# Mutating a minibinder against a Nostoc AraC family regulator

A phenylalanine stood out on one helix of the target, a large aromatic ring about a turn away from a leucine and an arginine. The target was an AraC family transcriptional regulator from Nostoc sp., and the sequence used may represent a single domain of it.

Target sequence: MKPDDRDRVYQARRILFKNINNPLSVVELAATVGINECYLQEGFRQLFGDTVFGCLRDYRMKEAQRLLSSENITIAGVAAAVGYASPTAFNAAFRKKFDISPKVYQIKMRGKSLV

Starting minibinder, 74 residues: MRFPTPEERREIIDIAERIKESRGSPERADLFEEAVRLIKSLGVTLNDFLSVVASRMGFKFAMELDEYFDEEYR

In silico complex, binder last:
């Protein structure tokens, strides 16, 4: 991968993660950083080990963990903040990724802070 | 993990559009099973499939499919 293309792929990830609740489409993102969609997807796989979609999904879940650990926020509030249309969809995705519900996770992380 | 060919992307979008139009239909589960078979036959990952859907039909719909596939495909 050319150095300029590598820099553009890193820029694309930064833009993607800046607005995770309403991201640009993959086509729009590629156009914004000045490479085609195919190169963008290949770059993401090479640099980050996943597709643009996969990286967004994983980052949403990591951001959800951060919000649950450090903010006084409802489960529904977290779901909205990370771009899930419903708390039900968010709960399912969170449990699948982490094997624990967002509510139980929140209680555990807040319990650690109070100890 | 590889970027699907133009023909593979067309097959992916065809089944995804049929799933979208099957809302409320009893055949919807069969269409998801067909999609699973397509993913396996093409030799692509679920993430490759969903990435094509996100690019052509939007992230919102791709996320809706991801939730369903996570329940059935695992």
């Amino acid at each position: 991968m050319k150095p300029d293309d590598r820099d553009r792929v890193y820029q694309a990830r930064r833009i993607l993660f800046k607005n995770i609740n309403n991201p640009l489409s993959v086509v729009e993102l590629a156009a914004t950083v000045g490479i085609n969609e195919c190169y963008l997807q290949e770059g993401f796989r090479q640099l980050f080990g996943d597709t643009v979609f996969g990286c967004l999904r994983d980052y949403r879940m990591k951001e959800a963990q951060r919000l649950l650990s450090s903010e006084n926020i409802t489960i529904a509030g977290v779901a909205a903040a990370v771009g899930y249309a419903s708390p039900t969809a968010f709960n399912a995705a969170f449990r699948k990724k982490f094997d624990i519900s967002p509510k139980v996770y929140q209680i555990k992380m807040r319990g650690k802070s109070l100890v | 993990m590889r970027f699907p060919t133009p023909e593979e992307r067309r097959e992916i979008i065809d089944i995804a559009e049929r799933i979208k139009e099957s809302r409320g239909s009893p055949e919807r589960a069969d269409l998801f099973e067909e999609a699973v078979r397509l993913i396996k036959s093409l030799g692509v990952t679920l993430n490759d499939f969903l990435s094509v859907v996100a690019s052509r039909m939007g992230f919102k719909f791709a996320m809706e499919l991801d939730e369903y596939f996570d329940e059935e495909y695992r």

All structures and outcomes here were computed, so statements about binding describe the quality of a predicted interface and rest on no experiment. Each mutant was made from the best design so far, called the baseline, and compared with it. The first baseline was the starting design, which could not be placed reliably on the target.

## 1. Met63 to Phe

Changing Met63 to Phe in binder helix 4 greatly increased predicted affinity. The binder now settled into a defined position, with the new ring against target Phe53, Leu56, Arg57, Arg60 and Tyr84. This pocket combined aromatic and aliphatic groups with the hydrocarbon stems of arginines, and a broad, rigid ring probably filled it better than flexible methionine. The mutant became the baseline.

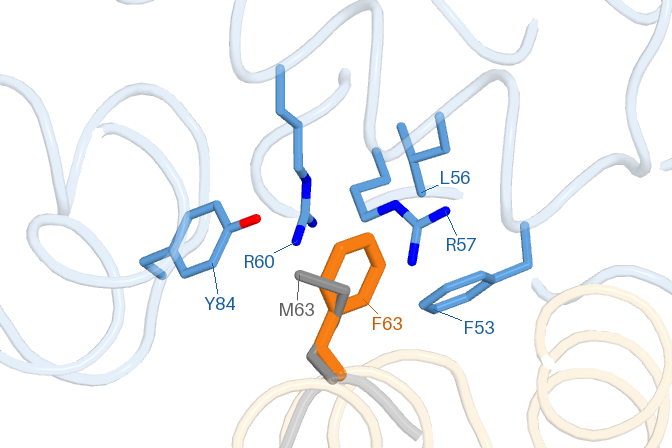
Binder Met63 to Phe, with the old side chain in gray, the new one in orange, and target Phe53, Leu56, Arg57, Arg60 and Tyr84 in blue. These views use one predicted model apiece and draw its polar contacts as dashes; the text goes by what most predictions agree on, which may be fewer bonds.

## 2. Asp70 to Leu

Asp70 to Leu, in the binder's C-terminal loop, left predicted affinity essentially unchanged. The aspartate had only grazed target Lys96, whereas leucine rested against Ala92, Ala93 and Lys96. Elsewhere, binder Phe3 lost contact with target Glu37, and binder Arg74 was no longer near the like charge of Lys96. The added nonpolar contact brought no net benefit, and Asp70 was kept.

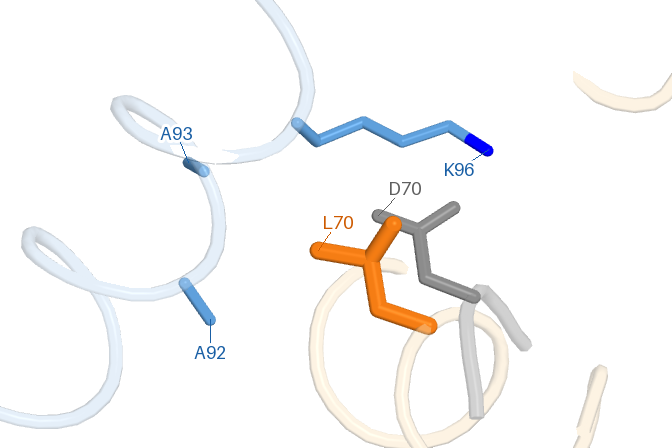
Binder Asp70 to Leu beside target Ala92, Ala93 and Lys96.

## 3. Leu50 to Val

With Leu50 mutated to Val in binder helix 3, predicted affinity held steady. Both side chains touched target Phe53. Nearby, binder Ser51 traded its hydrogen bonds to target Gln41 and the Phe53 backbone for one to Thr51, while binder Ala54 met Phe53 and binder Ser55 bonded to Gln41. These gains and losses may have balanced, and the baseline stayed as it was.

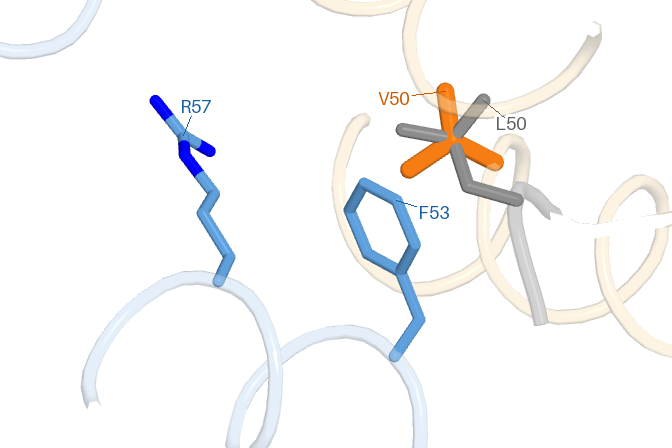
Binder Leu50 to Val, shown with target Phe53 and Arg57.

## 4. Ala62 to Lys

Replacing Ala62 with Lys in binder helix 4 decreased predicted affinity sharply. Alanine had sat against target Phe53, and with lysine the binder no longer had a dependable placement. A long, charged side chain probably could not be accommodated where a methyl group had met the ring. Ala62 was retained.

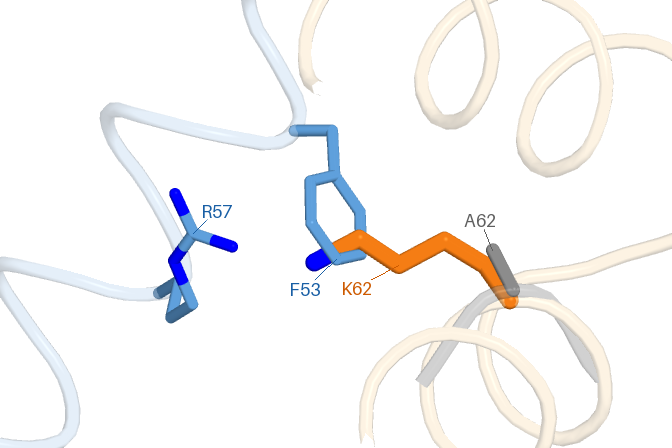
Binder Ala62 to Lys near target Phe53 and Arg57, with the mutant superimposed on the baseline's pose.

## 5. Ser51 to Asn

Ser51 to Asn, in binder helix 3, increased predicted affinity. Serine had touched target Thr51 and formed hydrogen bonds with Gln41 and the backbone of Phe53. Asparagine kept these, added a bond to the target Val52 backbone and lay against Phe53. Its longer amide side chain plausibly reached the main chain at the start of this target helix more easily.

Elsewhere, binder Met1 gained contact with target Asp50, binder Ala54 with Phe53 and binder Ser55 with Gln41, while binder Phe3 left target Glu37 and Cys38. Asn51 joined Phe63 in the baseline.

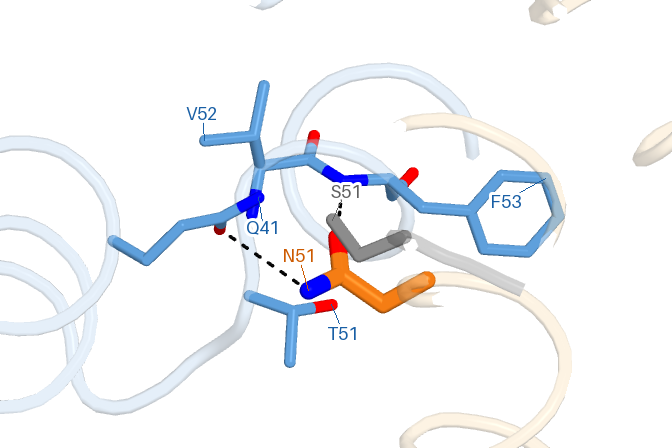
Binder Ser51 to Asn among target Gln41, Thr51, Val52 and Phe53.

## 6. Glu64 to Arg

Mutating Glu64 to Arg in binder helix 4 made no appreciable difference to predicted affinity. Neither side chain engaged the target consistently, which probably explained why a charge reversal was tolerated right beside binder Phe63. Binder Met1 picked up a contact with target Thr51, but the mutation was not carried forward.

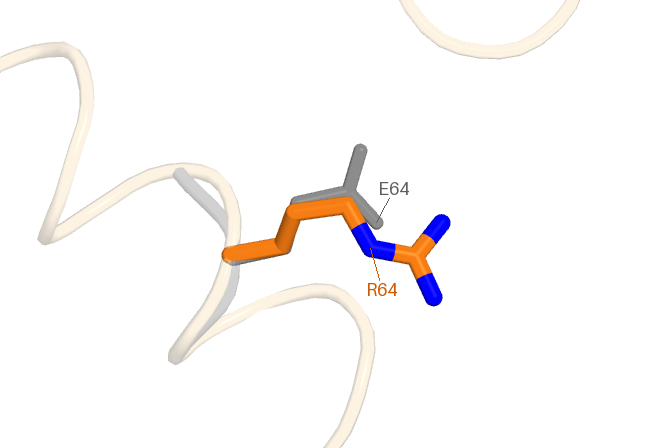
Binder Glu64 to Arg, with no target residue near enough to be drawn.

## 7. Asn51 to Asp

When binder Asn51 was changed to Asp, predicted affinity increased. Aspartate preserved the hydrogen bonds to target Gln41 and the Val52 and Phe53 backbone, kept the contacts with Thr51 and Phe53, and added a salt bridge to Arg45. A carboxylate suits the free backbone NH groups at the start of a helix, and its pairing with the arginine offered a likely reason for the gain.

Binder Phe3 also regained target Cys38 and binder Phe59 reached Val52, while the recently gained contacts of binder Ala54 and Ser55 disappeared. The new baseline carried Asp51 and Phe63.

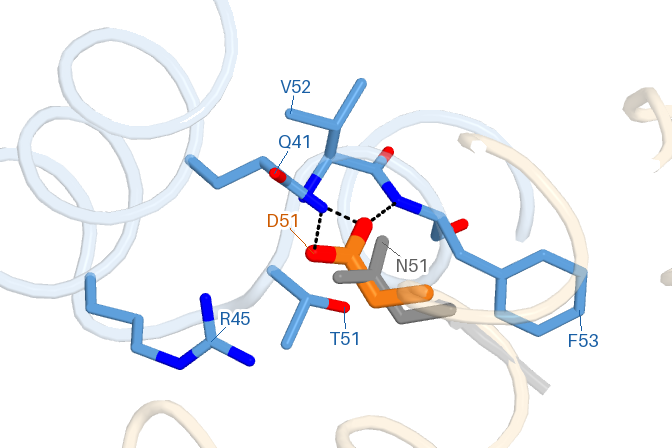
Binder Asn51 to Asp with target Gln41, Arg45, Thr51, Val52 and Phe53.

## 8. Arg2 to Asp

Arg2 to Asp, in the binder's N-terminal loop, caused a large decrease in predicted affinity. Arginine had merely brushed target Arg45, and aspartate made no lasting contact. The clearer change was next door, where binder Met1 came away from target Arg45, Gly49 and Asp50. Arg2 may therefore have helped to position the terminus, and it was kept.

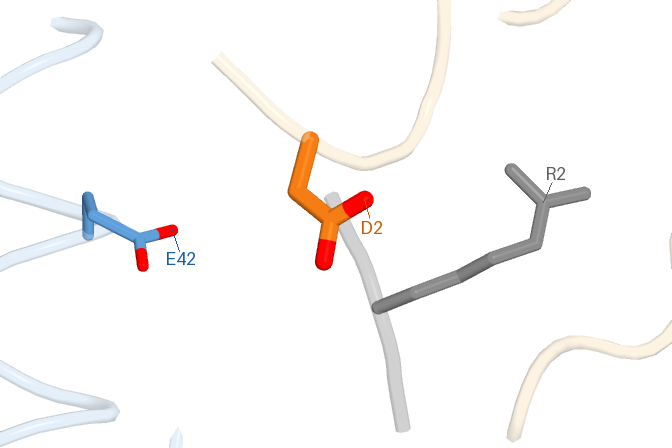
Binder Arg2 to Asp near target Glu42, with the baseline binder superimposed on the mutant's pose.

## 9. Phe3 to Gln

After Phe3 was changed to Gln in the same binder loop, predicted affinity stayed about level. The ring had lain across target Cys38, Gln41, Glu42 and Arg45. Glutamine still touched Arg45 and formed hydrogen bonds to Glu42 and the Cys38 backbone, while binder Ser55 bonded to Gln41. Polar contacts apparently made up for the ring on this largely polar surface. The baseline kept Phe3.

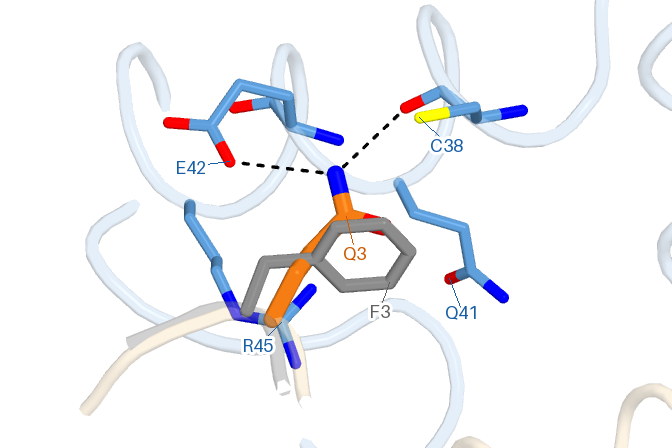
Binder Phe3 to Gln alongside target Cys38, Gln41, Glu42 and Arg45.

## 10. Phe63 to Val

The mutation of Phe63 to Val in binder helix 4 strongly decreased predicted affinity. Valine still touched target Phe53 and Tyr84 but no longer reached Leu56, Arg57 or Arg60, and binder Phe59 lost target Leu16. Together with the starting methionine, this suggested that hydrophobic character alone was insufficient and that the pocket favored the size and shape of a ring. Phe63 remained.

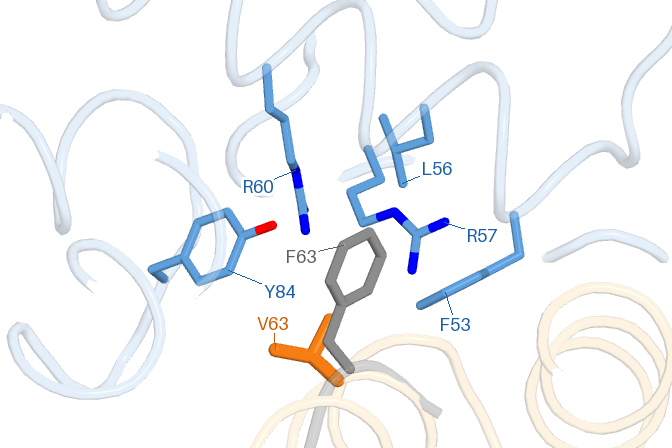
Binder Phe63 to Val amid target Phe53, Leu56, Arg57, Arg60 and Tyr84.

## 11. Ile15 to Val

Ile15 to Val, in binder helix 1, had no clear effect on predicted affinity. Neither residue made a persistent contact with the target, so removing one carbon here seemed to matter little to the interface. The baseline was unchanged.

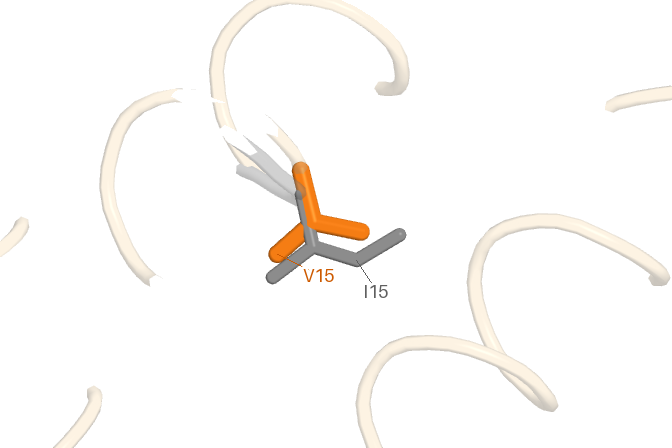
Binder Ile15 to Val, with no target residue within drawing range.

## 12. Arg2 to Glu

Changing binder Arg2 to Glu decreased predicted affinity steeply. In place of arginine's light contact with target Arg45, glutamate brought a negative charge close to target Glu42. Binder Met1 again lost target Arg45, Gly49 and Asp50, although binder Ser55 gained a hydrogen bond to Gln41. Both acidic replacements thus cost the Met1 contacts, with charge repulsion a possible contributor. Arg2 stayed.

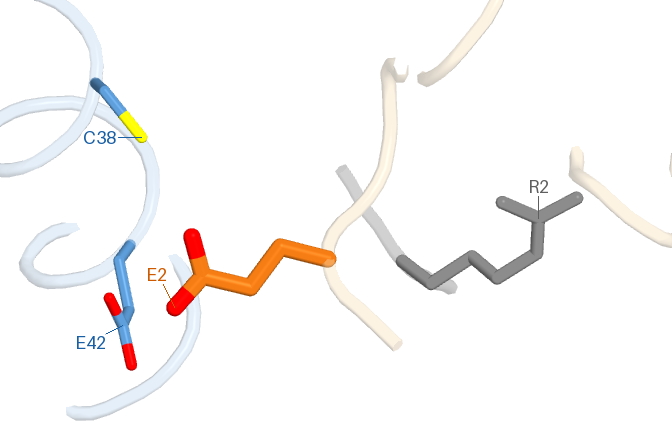
Binder Arg2 to Glu near target Cys38 and Glu42, with the baseline binder overlaid on the mutant's pose.

## 13. Arg9 to Glu

With Arg9 mutated to Glu in binder helix 1, predicted affinity decreased. Arginine had skimmed target Cys38, and glutamate had no stable partner. The salt bridge from binder Asp51 to target Arg45 was lost, as was the contact of binder Phe59 with Leu16, while binder Ser55 bonded to Gln41. The cost may have arisen through these indirect losses, and the mutant was set aside.

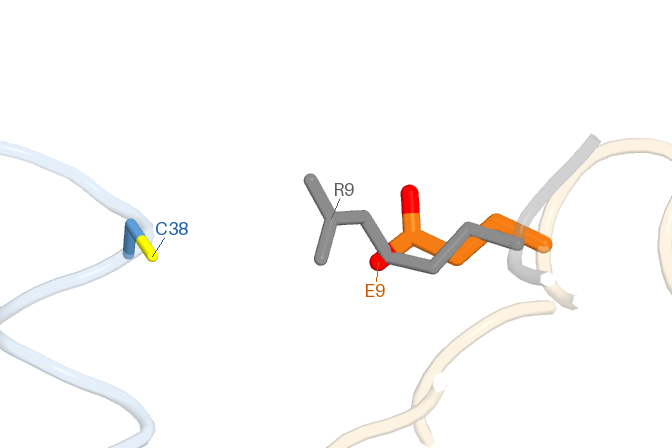
Binder Arg9 to Glu next to target Cys38.

## 14. Arg74 to Glu

Arg74 to Glu, at the binder's C-terminus, brought a decrease in predicted affinity. Arginine had rested against target Arg57 despite their like charges, whereas glutamate formed a salt bridge with target Lys96. On charge alone the exchange looked favorable, so the contacts did not explain the result. Arg74 was retained.

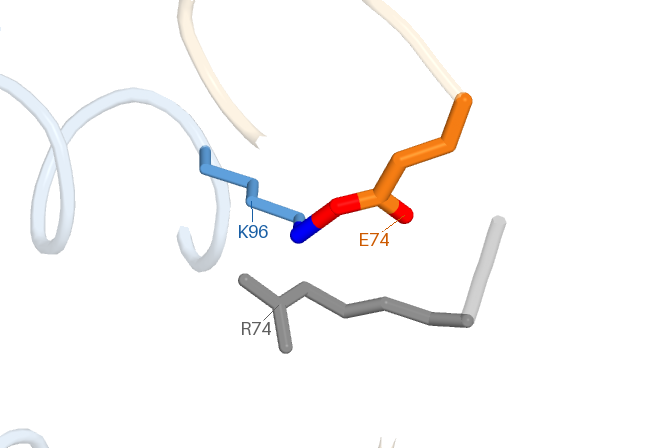
Binder Arg74 to Glu near target Lys96, with the baseline binder overlaid on the mutant's pose.

## 15. Leu50 to Ile

Replacing Leu50 with Ile in binder helix 3 greatly decreased predicted affinity. Both isomers touched target Phe53. Binder Phe59 lost target Val52 and binder Ser55 gained a bond to Gln41, but these small shifts hardly accounted for so large an effect. Nor was branching near the backbone a sufficient explanation, since valine had been tolerated, albeit in an earlier baseline. Leu50 was kept.

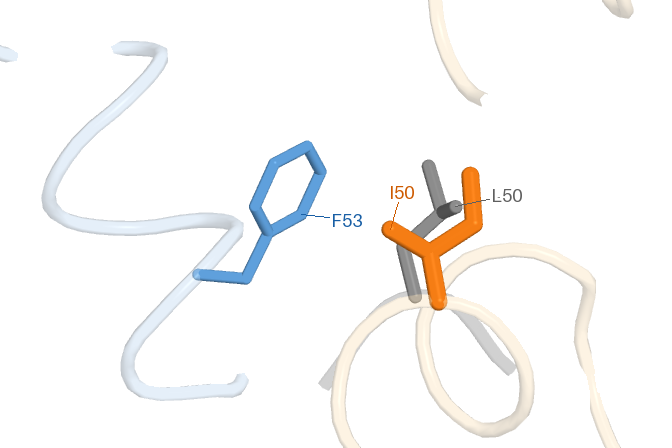
Binder Leu50 to Ile beside target Phe53.

## 16. Met1 to Gln

When Met1 became Gln at the binder's N-terminus, predicted affinity decreased. Methionine had lain along target Arg45, Gly49 and Asp50, whereas glutamine only formed a hydrogen bond to the Gly49 backbone. Such a bond competes with water and was probably worth less than the broader contact of the nonpolar side chain. Met1 remained in the baseline.

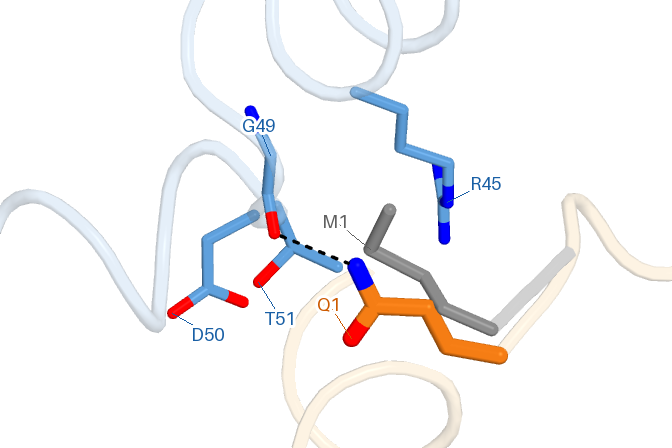
Binder Met1 to Gln with target Arg45, Gly49, Asp50 and Thr51.

## 17. Asp48 to Tyr

Asp48 to Tyr, in binder helix 3, produced a large decrease in predicted affinity. The aspartate's salt bridge with target Arg45 gave way to a glancing contact with Thr51. Binder Asp51 also lost its bridge to Arg45, binder Met1 left target Gly49, and binder Phe3 left Cys38. The bulky, neutral ring appeared to disturb the whole arrangement around the target arginine, and Asp48 was retained.

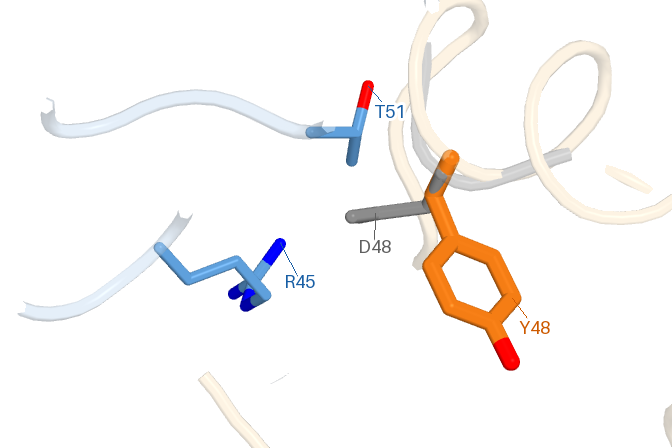
Binder Asp48 to Tyr near target Arg45 and Thr51.

## 18. Arg9 to Tyr

Mutating Arg9 to Tyr in binder helix 1 decreased predicted affinity. A marginal contact with target Cys38 was exchanged for an equally marginal one with Glu37, which did little to explain the loss. Since glutamate and tyrosine both removed a positive charge, arginine may have contributed a longer-range attraction to acidic target residues. Arg9 was kept.

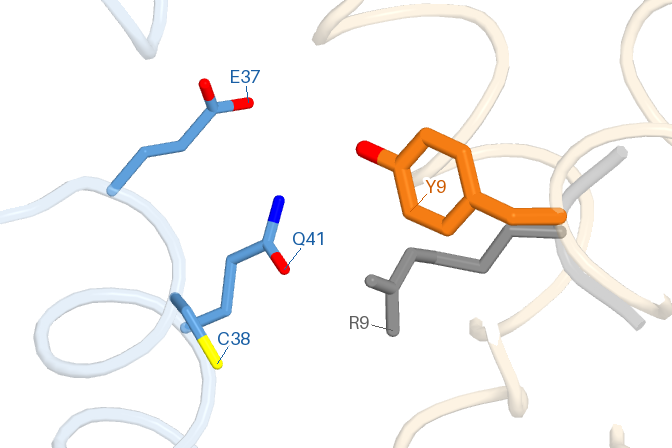
Binder Arg9 to Tyr, shown with target Glu37, Cys38 and Gln41.

## 19. Phe3 to Leu

Phe3 to Leu, in the binder's N-terminal loop, left predicted affinity much the same. Leucine maintained the contacts with target Cys38, Gln41 and Arg45 and gave up only Glu42. As with glutamine, the result suggested that this position did not require an aromatic ring. The mutation was not adopted.

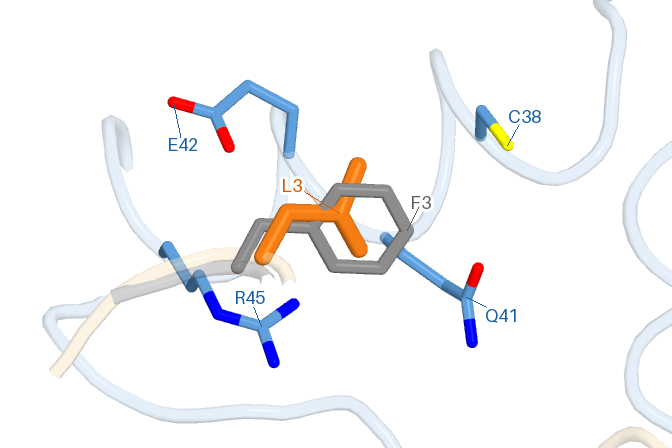
Binder Phe3 to Leu alongside target Cys38, Gln41, Glu42 and Arg45.

## The final design

The best design was mutant 7, which differed from the start by Ser51 to Asp and Met63 to Phe. Its interface was modelled with confidence, and its predicted affinity was far above that of the starting design.

Final sequence: MRFPTPEERREIIDIAERIKESRGSPERADLFEEAVRLIKSLGVTLNDFLDVVASRMGFKFAFELDEYFDEEYR

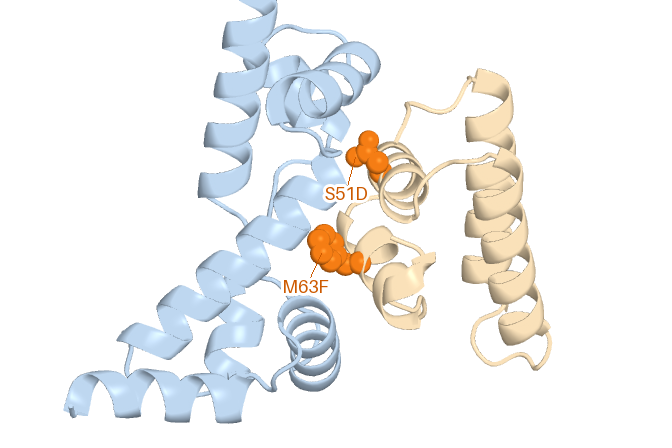
The whole final complex, with the target in pale blue, the binder in pale orange, and the changed binder side chains Asp51 and Phe63 as orange spheres.

## What this target wants from a binder

The predictions favored a close nonpolar fit around target Phe53. An aromatic ring at binder position 63 did far better than methionine or valine in the pocket lined by target Phe53, Leu56, Arg57, Arg60 and Tyr84. A small side chain suited binder position 62, and leucine suited position 50. Binder Phe59 covered a broad neighboring patch that included target Leu16, Val26, Val52 and Leu56, although it was never mutated.

They also favored short acidic side chains facing target Arg45. Binder Asp48 and Asp51 both paired with it, and Asp51 additionally bonded to target Gln41 and the Val52 and Phe53 backbone. Beside them, the binder's N-terminus did best with nonpolar Met1 and positive Arg2, whereas position 3 accepted phenylalanine, leucine or glutamine. Further polar contacts, untested by mutation, linked binder Asn47 to target Asp50, binder Ser55 to target Glu37, binder Asp66 to target Arg57, and the backbone of binder Glu67 and Phe69 to target Lys96.

The binder changes that the predictions most strongly disfavored were lysine at 62, valine at 63, isoleucine at 50, tyrosine at 48 and an acid at 2. Glutamine at 1 and the tested replacements of Arg9 and Arg74 were also unfavorable, even when a new hydrogen bond or salt bridge appeared. Overall, the predictions favored a binder that filled the pocket beside target Phe53 with a ring and met target Arg45 and the nearby backbone with carboxylates.